Researcher: The target is a RidA family protein from Bacteroidota: MSDQINYINPEGLFKSPAFSQAVTVQGKGKTIYIGGQNAADAEAKLVGCDDIGKQTEQAMKNIQLILEACGAGFQHLVKMTIFMVDGQDVMKGFEASQKFLGQSKNPPAVSVVKVAALGRPEYLVEIEGIAFLPE

The starting binder is a nanobody, numbered sequentially along its chain: QVQLVESGGGLVQPGGSLRLSCAASGFTFGVVVMNWYRQVPGQGLEWVTSIGNGGNTLYADSVKGRFTVSRDNPKSTVSLQMNSLKPEDTGVYYCMAHLAWGLLFLHWGQGTQVTVSS

Modeller: All structures and changes in binding here are computed from modelled interfaces, not measured.

Researcher: The first candidate changes the binder's phenylalanine 105 to tryptophan, in CDR3, where the old ring rests against target Met91. What happens?

Modeller: The replacement is predicted to stabilize the complex, and this candidate becomes the incumbent. Trp105 still meets Met91, and its broader ring may cover that side chain better. Elsewhere, binder Val31 loses target Glu95, and binder Tyr37 loses target Phe14.

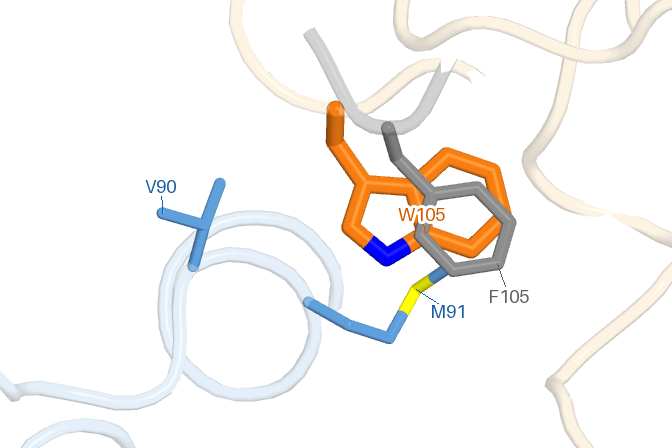
Phenylalanine 105 to tryptophan beside target Val90 and Met91, with the old side chain gray, the new one orange and target residues blue. Here and below, any dashes link polar atoms that lie close in one sampled model; only those that persist from model to model count as bonds in the text.

Researcher: Also in CDR3, what about leucine 99 to isoleucine? The leucine touches target Met91 and Phe94.

Modeller: It outperforms the incumbent in silico and is kept. Ile99 retains only Phe94, while binder Ala100 gains target Ala18 and binder Trp101 gains target Thr56. Branching nearer the backbone may settle the loop more favorably against this hydrophobic helix.

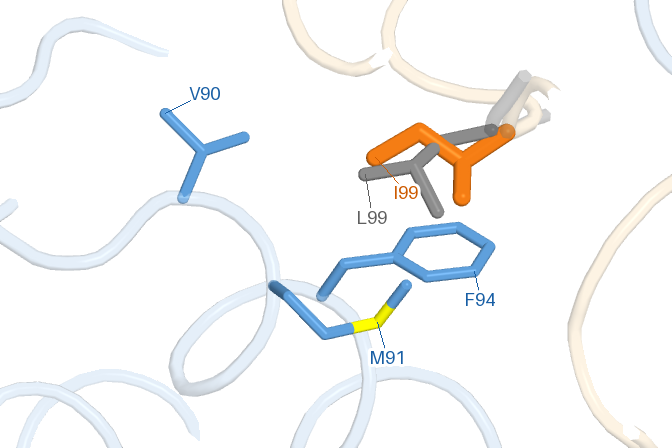
Leucine 99 to isoleucine, with target Val90, Met91 and Phe94.

Researcher: Next come asparagine 53 to glycine in CDR2, with leucine 103 to phenylalanine and leucine 104 to aspartate in CDR3. On the target, Asn53 grazes Gln98 and Gln103, Leu103 meets Phe14, and Leu104 lies against Val112 and Lys114.

Modeller: Together they are predicted to stabilize the complex, and all are carried forward. Gly53 skims target Gln103, Phe103 keeps Phe14, and Asp104 forms a salt bridge with Lys114. Charge pairing and aromatic contact could both help, but no single replacement can take the credit.

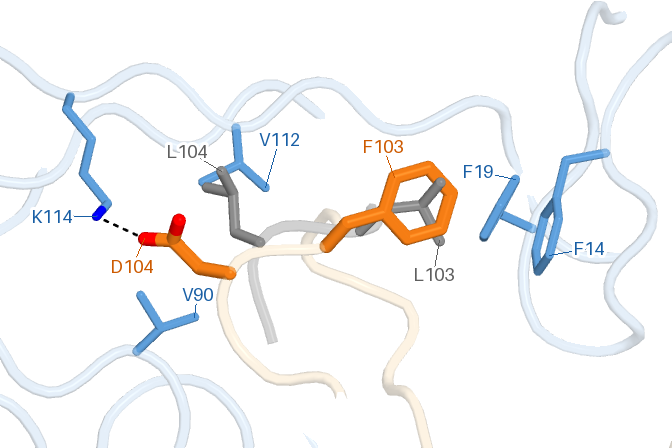
Leucine 104 to aspartate and leucine 103 to phenylalanine, with target Phe14, Phe19, Val90, Val112 and Lys114.

Researcher: How does alanine 100 to glycine fare? This CDR3 alanine sits against target Ala18 and Phe94.

Modeller: It underperforms by a wide margin in silico. The pose shifts, Gly100 only brushes target Val90 and Phe94, and binder Val31 loses Phe94. The methyl group probably fills a small space and steadies the loop.

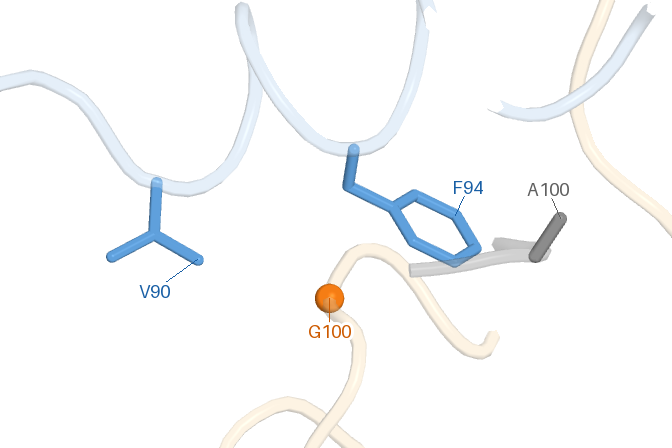
Alanine 100 to glycine near target Val90 and Phe94, with the old binder laid onto the new pose.

Researcher: And glycine 102 to phenylalanine, where CDR3 makes glancing contact with target Val112?

Modeller: That is predicted to destabilize the complex greatly, although the ring reaches target Met84, Val90 and Val112. Binder Asp61 also comes near the like charge of target Glu11. The loop may need a backbone shape that glycine allows.

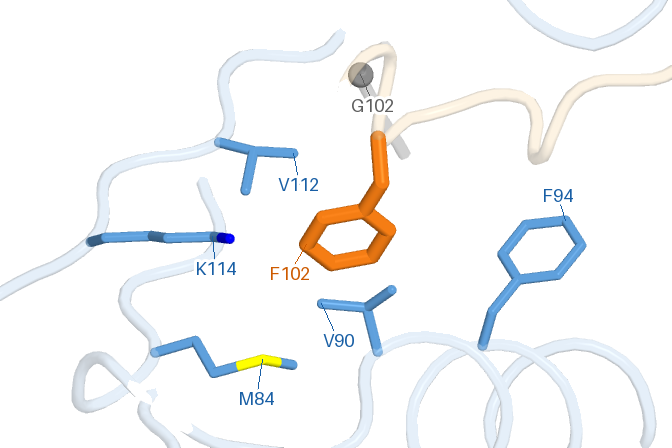
Glycine 102 to phenylalanine, with target Met84, Val90, Phe94, Val112 and Lys114.

Researcher: In CDR2, what does glycine 53 to valine do? The glycine just skims target Gln103.

Modeller: The candidate underperforms in silico. Val53 hardly engages Gln103 either. Binder Gly54 gains a backbone hydrogen bond to that residue, but binder Leu58 loses target Lys15. Valine may restrict the loop while offering little contact in return.

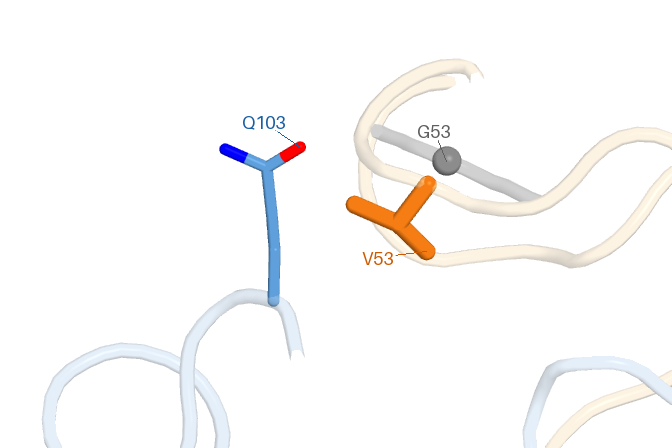
Glycine 53 to valine beside target Gln103.

Researcher: CDR1 also lightly touches target Gln103, through Gly30. What about glycine 30 to glutamate?

Modeller: Predicted stability is essentially unchanged, so the incumbent stays. Glu30 has the same marginal contact, and its charge probably faces solvent.

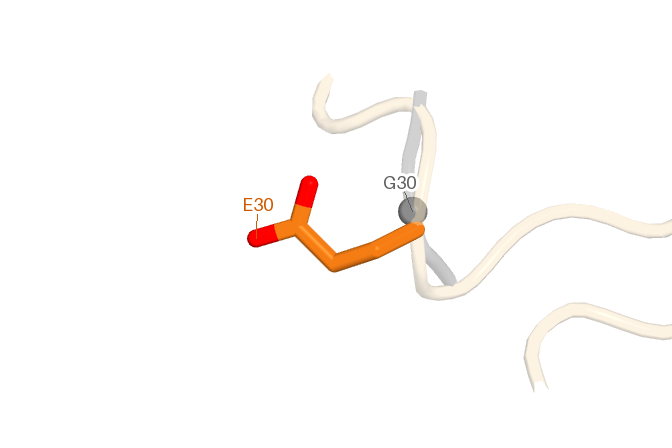
Glycine 30 to glutamate, with no target residue close enough to be drawn.

Researcher: What follows from isoleucine 99 to valine, where CDR3 leans on target Phe94?

Modeller: It is predicted to destabilize the complex. Val99 touches both target Met91 and Phe94, and binder Asp61 approaches target Glu11. Valine also branches near the backbone, so branching alone seems insufficient, and isoleucine's extra carbon may matter.

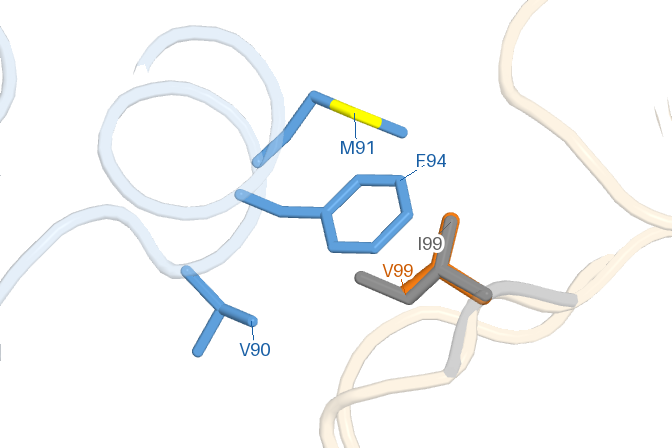
Isoleucine 99 to valine, with target Val90, Met91 and Phe94.

Researcher: Leu58 in CDR2 lies along target Lys15, Ser16 and Pro17. How does leucine 58 to phenylalanine compare?

Modeller: In silico, it underperforms. Phe58 holds only Pro17, which suggests that a flat, rigid ring follows this target loop less well than leucine does.

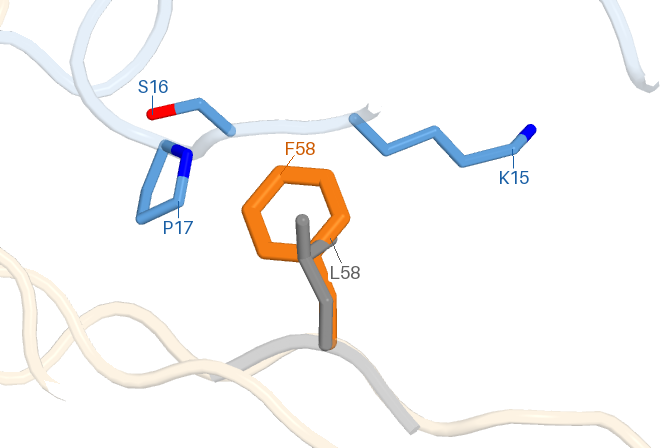
Leucine 58 to phenylalanine, with target Lys15, Ser16 and Pro17.

Researcher: Consider glycine 54 to arginine in CDR2, with phenylalanine 103 to tyrosine and tryptophan 105 to aspartate in CDR3. Gly54 grazes target Gln103, while the rings meet target Phe14 and Met91, respectively.

Modeller: The combination is predicted to destabilize the complex severely. Arg54 hydrogen-bonds to the backbone of target Gln98, and Tyr103 touches target Phe14 and Phe19 and hydrogen-bonds to Gln21. Asp105 has no lasting contact. Uncovering hydrophobic Met91 may outweigh the new bonds, though the effects cannot be separated.

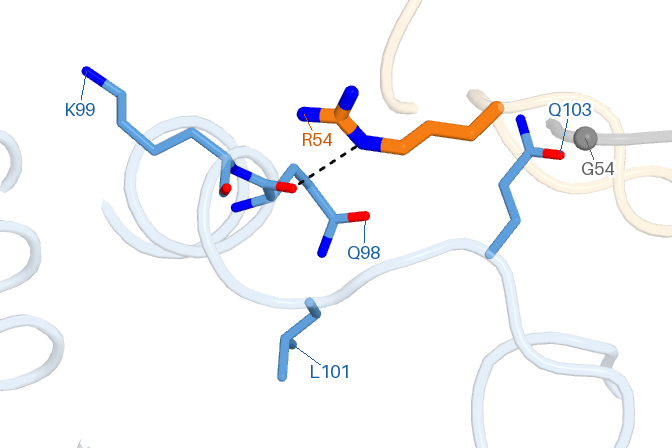
Glycine 54 to arginine, with target Gln98, Lys99, Leu101 and Gln103.

Researcher: What about isoleucine 99 to leucine, restoring the starting residue at the contact with target Phe94?

Modeller: It underperforms the incumbent in silico. Leu99 regains target Met91 alongside Phe94, but binder Trp101 loses target Val90. Since the two residues are isomers, shape is the likely cause, perhaps through the placement of Trp101.

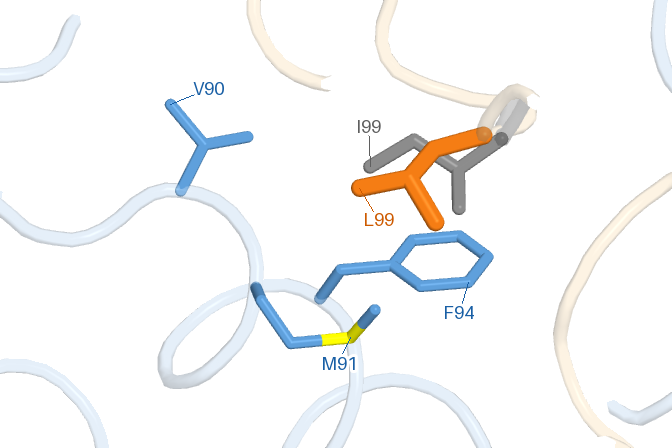
Isoleucine 99 to leucine, with target Val90, Met91 and Phe94.

Researcher: And serine 50 to lysine? This CDR2 serine sits against target Pro17.

Modeller: That is predicted to destabilize the complex greatly. The binder cannot be placed reliably, so its new contacts are unknown. A long, charged side chain may simply not fit there.

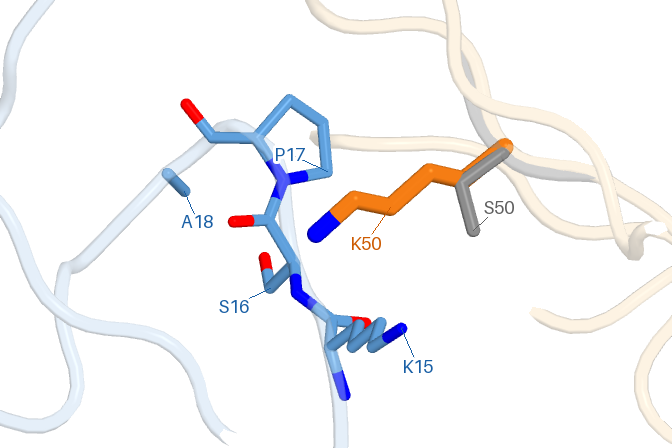
Serine 50 to lysine, laid onto the earlier design's pose, with target Lys15, Ser16, Pro17 and Ala18.

Researcher: Another candidate spans the CDRs: threonine 28 to glutamine, leucine 58 to glutamine and glycine 102 to glutamate. On the target, Thr28 hydrogen-bonds to Glu95, Leu58 covers Lys15 through Pro17, and Gly102 brushes Val112.

Modeller: It underperforms heavily in silico. Gln28 touches Glu95 without the hydrogen bond, Gln58 keeps only Pro17, and Glu102 finds no stable partner. The salt bridge from binder Asp104 to target Lys114 also disappears. Any of these losses could contribute.

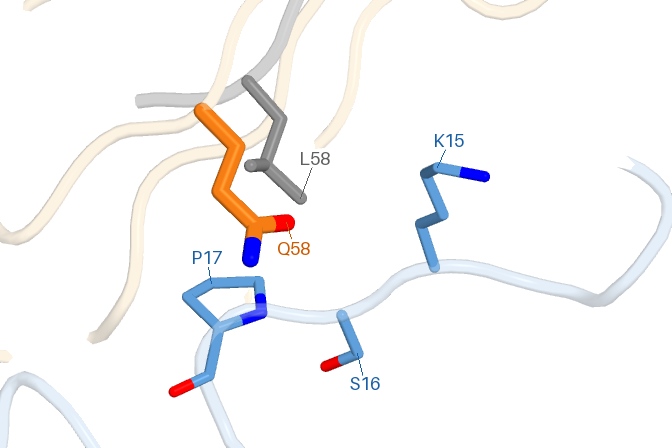
Leucine 58 to glutamine, with target Lys15, Ser16 and Pro17.

Researcher: How about serine 50 to glutamate, glycine 54 to lysine and aspartate 104 to asparagine? The old residues respectively touch target Pro17, graze Gln103 and pair with Lys114.

Modeller: These are predicted to destabilize the complex sharply. Glu50 meets target Ser16 and Pro17, Lys54 meets target Gln103, and Asn104 trades the salt bridge for a hydrogen bond to the backbone of target Val112. Binder Leu58 loses its hold on the target loop. Crowding at position 50 and the lost charge pair are both plausible causes.

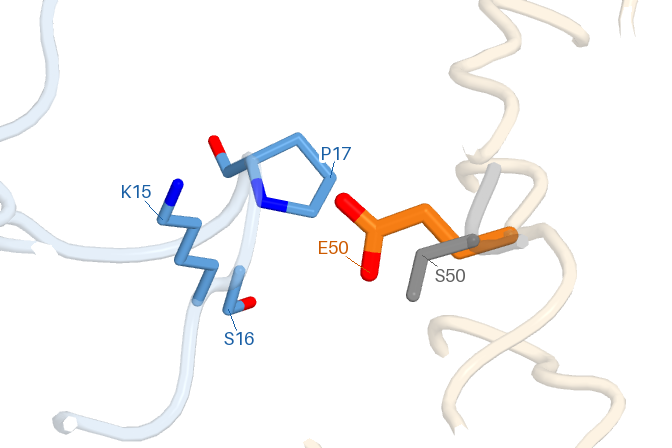
Serine 50 to glutamate, with target Lys15, Ser16 and Pro17.

Researcher: What happens with alanine 100 to valine, where CDR3 meets target Ala18 and Phe94?

Modeller: In silico, it underperforms greatly. Val100 keeps both partners and adds target Phe19 and Val110, so the contacts alone do not explain it. With glycine also disfavored, the space seems sized for a methyl group.

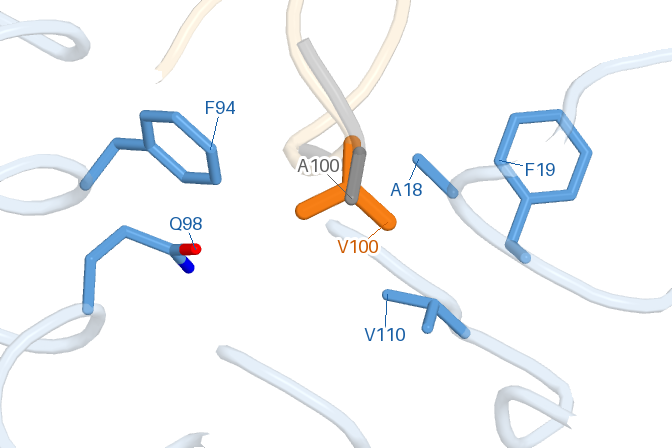
Alanine 100 to valine, with target Ala18, Phe19, Phe94, Gln98 and Val110.

Researcher: Take glycine 52 to leucine in CDR2, with methionine 96 to leucine and isoleucine 99 to asparagine in CDR3. On the target, Gly52 skims Pro17 and Gln103, Met96 touches Phe14, and Ile99 touches Phe94.

Modeller: This set is predicted to destabilize the complex severely. Leu52 reaches target Pro17 and Ala18, Leu96 has no persistent contact, and Asn99 moves to target Val90 and Met91. Binder Thr28 loses target Glu95. A polar amide on a hydrophobic surface is probably costly, though its effect is not isolated.

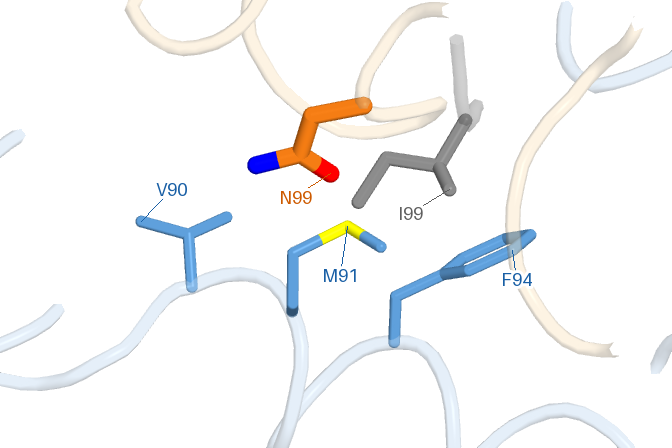
Isoleucine 99 to asparagine, with target Val90, Met91 and Phe94.

Researcher: Which design is best overall?

Modeller: The incumbent carrying Gly53, Ile99, Phe103, Asp104 and Trp105. It far outperforms the starting design in silico, and its interface is predicted with confidence.

Its sequence is: QVQLVESGGGLVQPGGSLRLSCAASGFTFGVVVMNWYRQVPGQGLEWVTSIGGGGNTLYADSVKGRFTVSRDNPKSTVSLQMNSLKPEDTGVYYCMAHIAWGFDWLHWGQGTQVTVSS

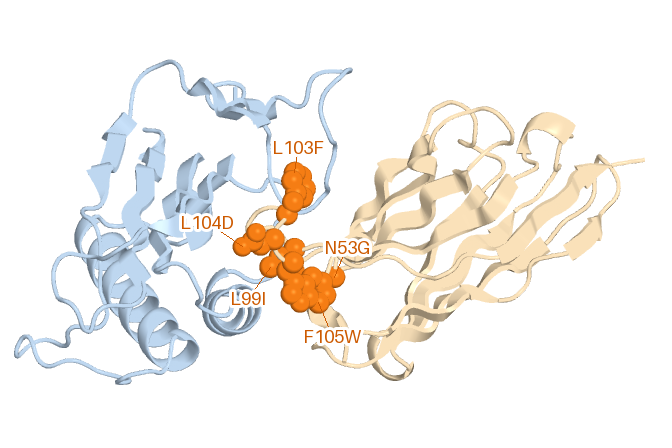
The whole final complex, with the target pale blue, the binder pale orange and side chains that differ from the start as orange spheres.

Researcher: What does this target want from a binder?

Modeller: The predictions favor a closely fitted, hydrophobic CDR3. That means isoleucine at 99 against target Phe94, alanine at 100 against Ala18 and Phe94, and tryptophan at 105 over Met91. Binder Trp101, never replaced, fills a broad patch including target Ile82, Met84, Val90, Phe94 and Val112, while binder Met96, His98 and Phe103 gather around target Phe14.

The favored polar contacts link binder Thr28 to target Glu95 and binder Asp104 to target Lys114, though neither is tested alone. Near target Pro17, the predictions prefer a small serine at binder position 50 and leucine at 58.

They favor keeping glycine at binder positions 53 and 102, and avoiding long charged residues at 50, a change of size at 100 and, less certainly, polar residues at 99 and 105. Bulk that merely adds contacts is no guarantee of better predicted binding.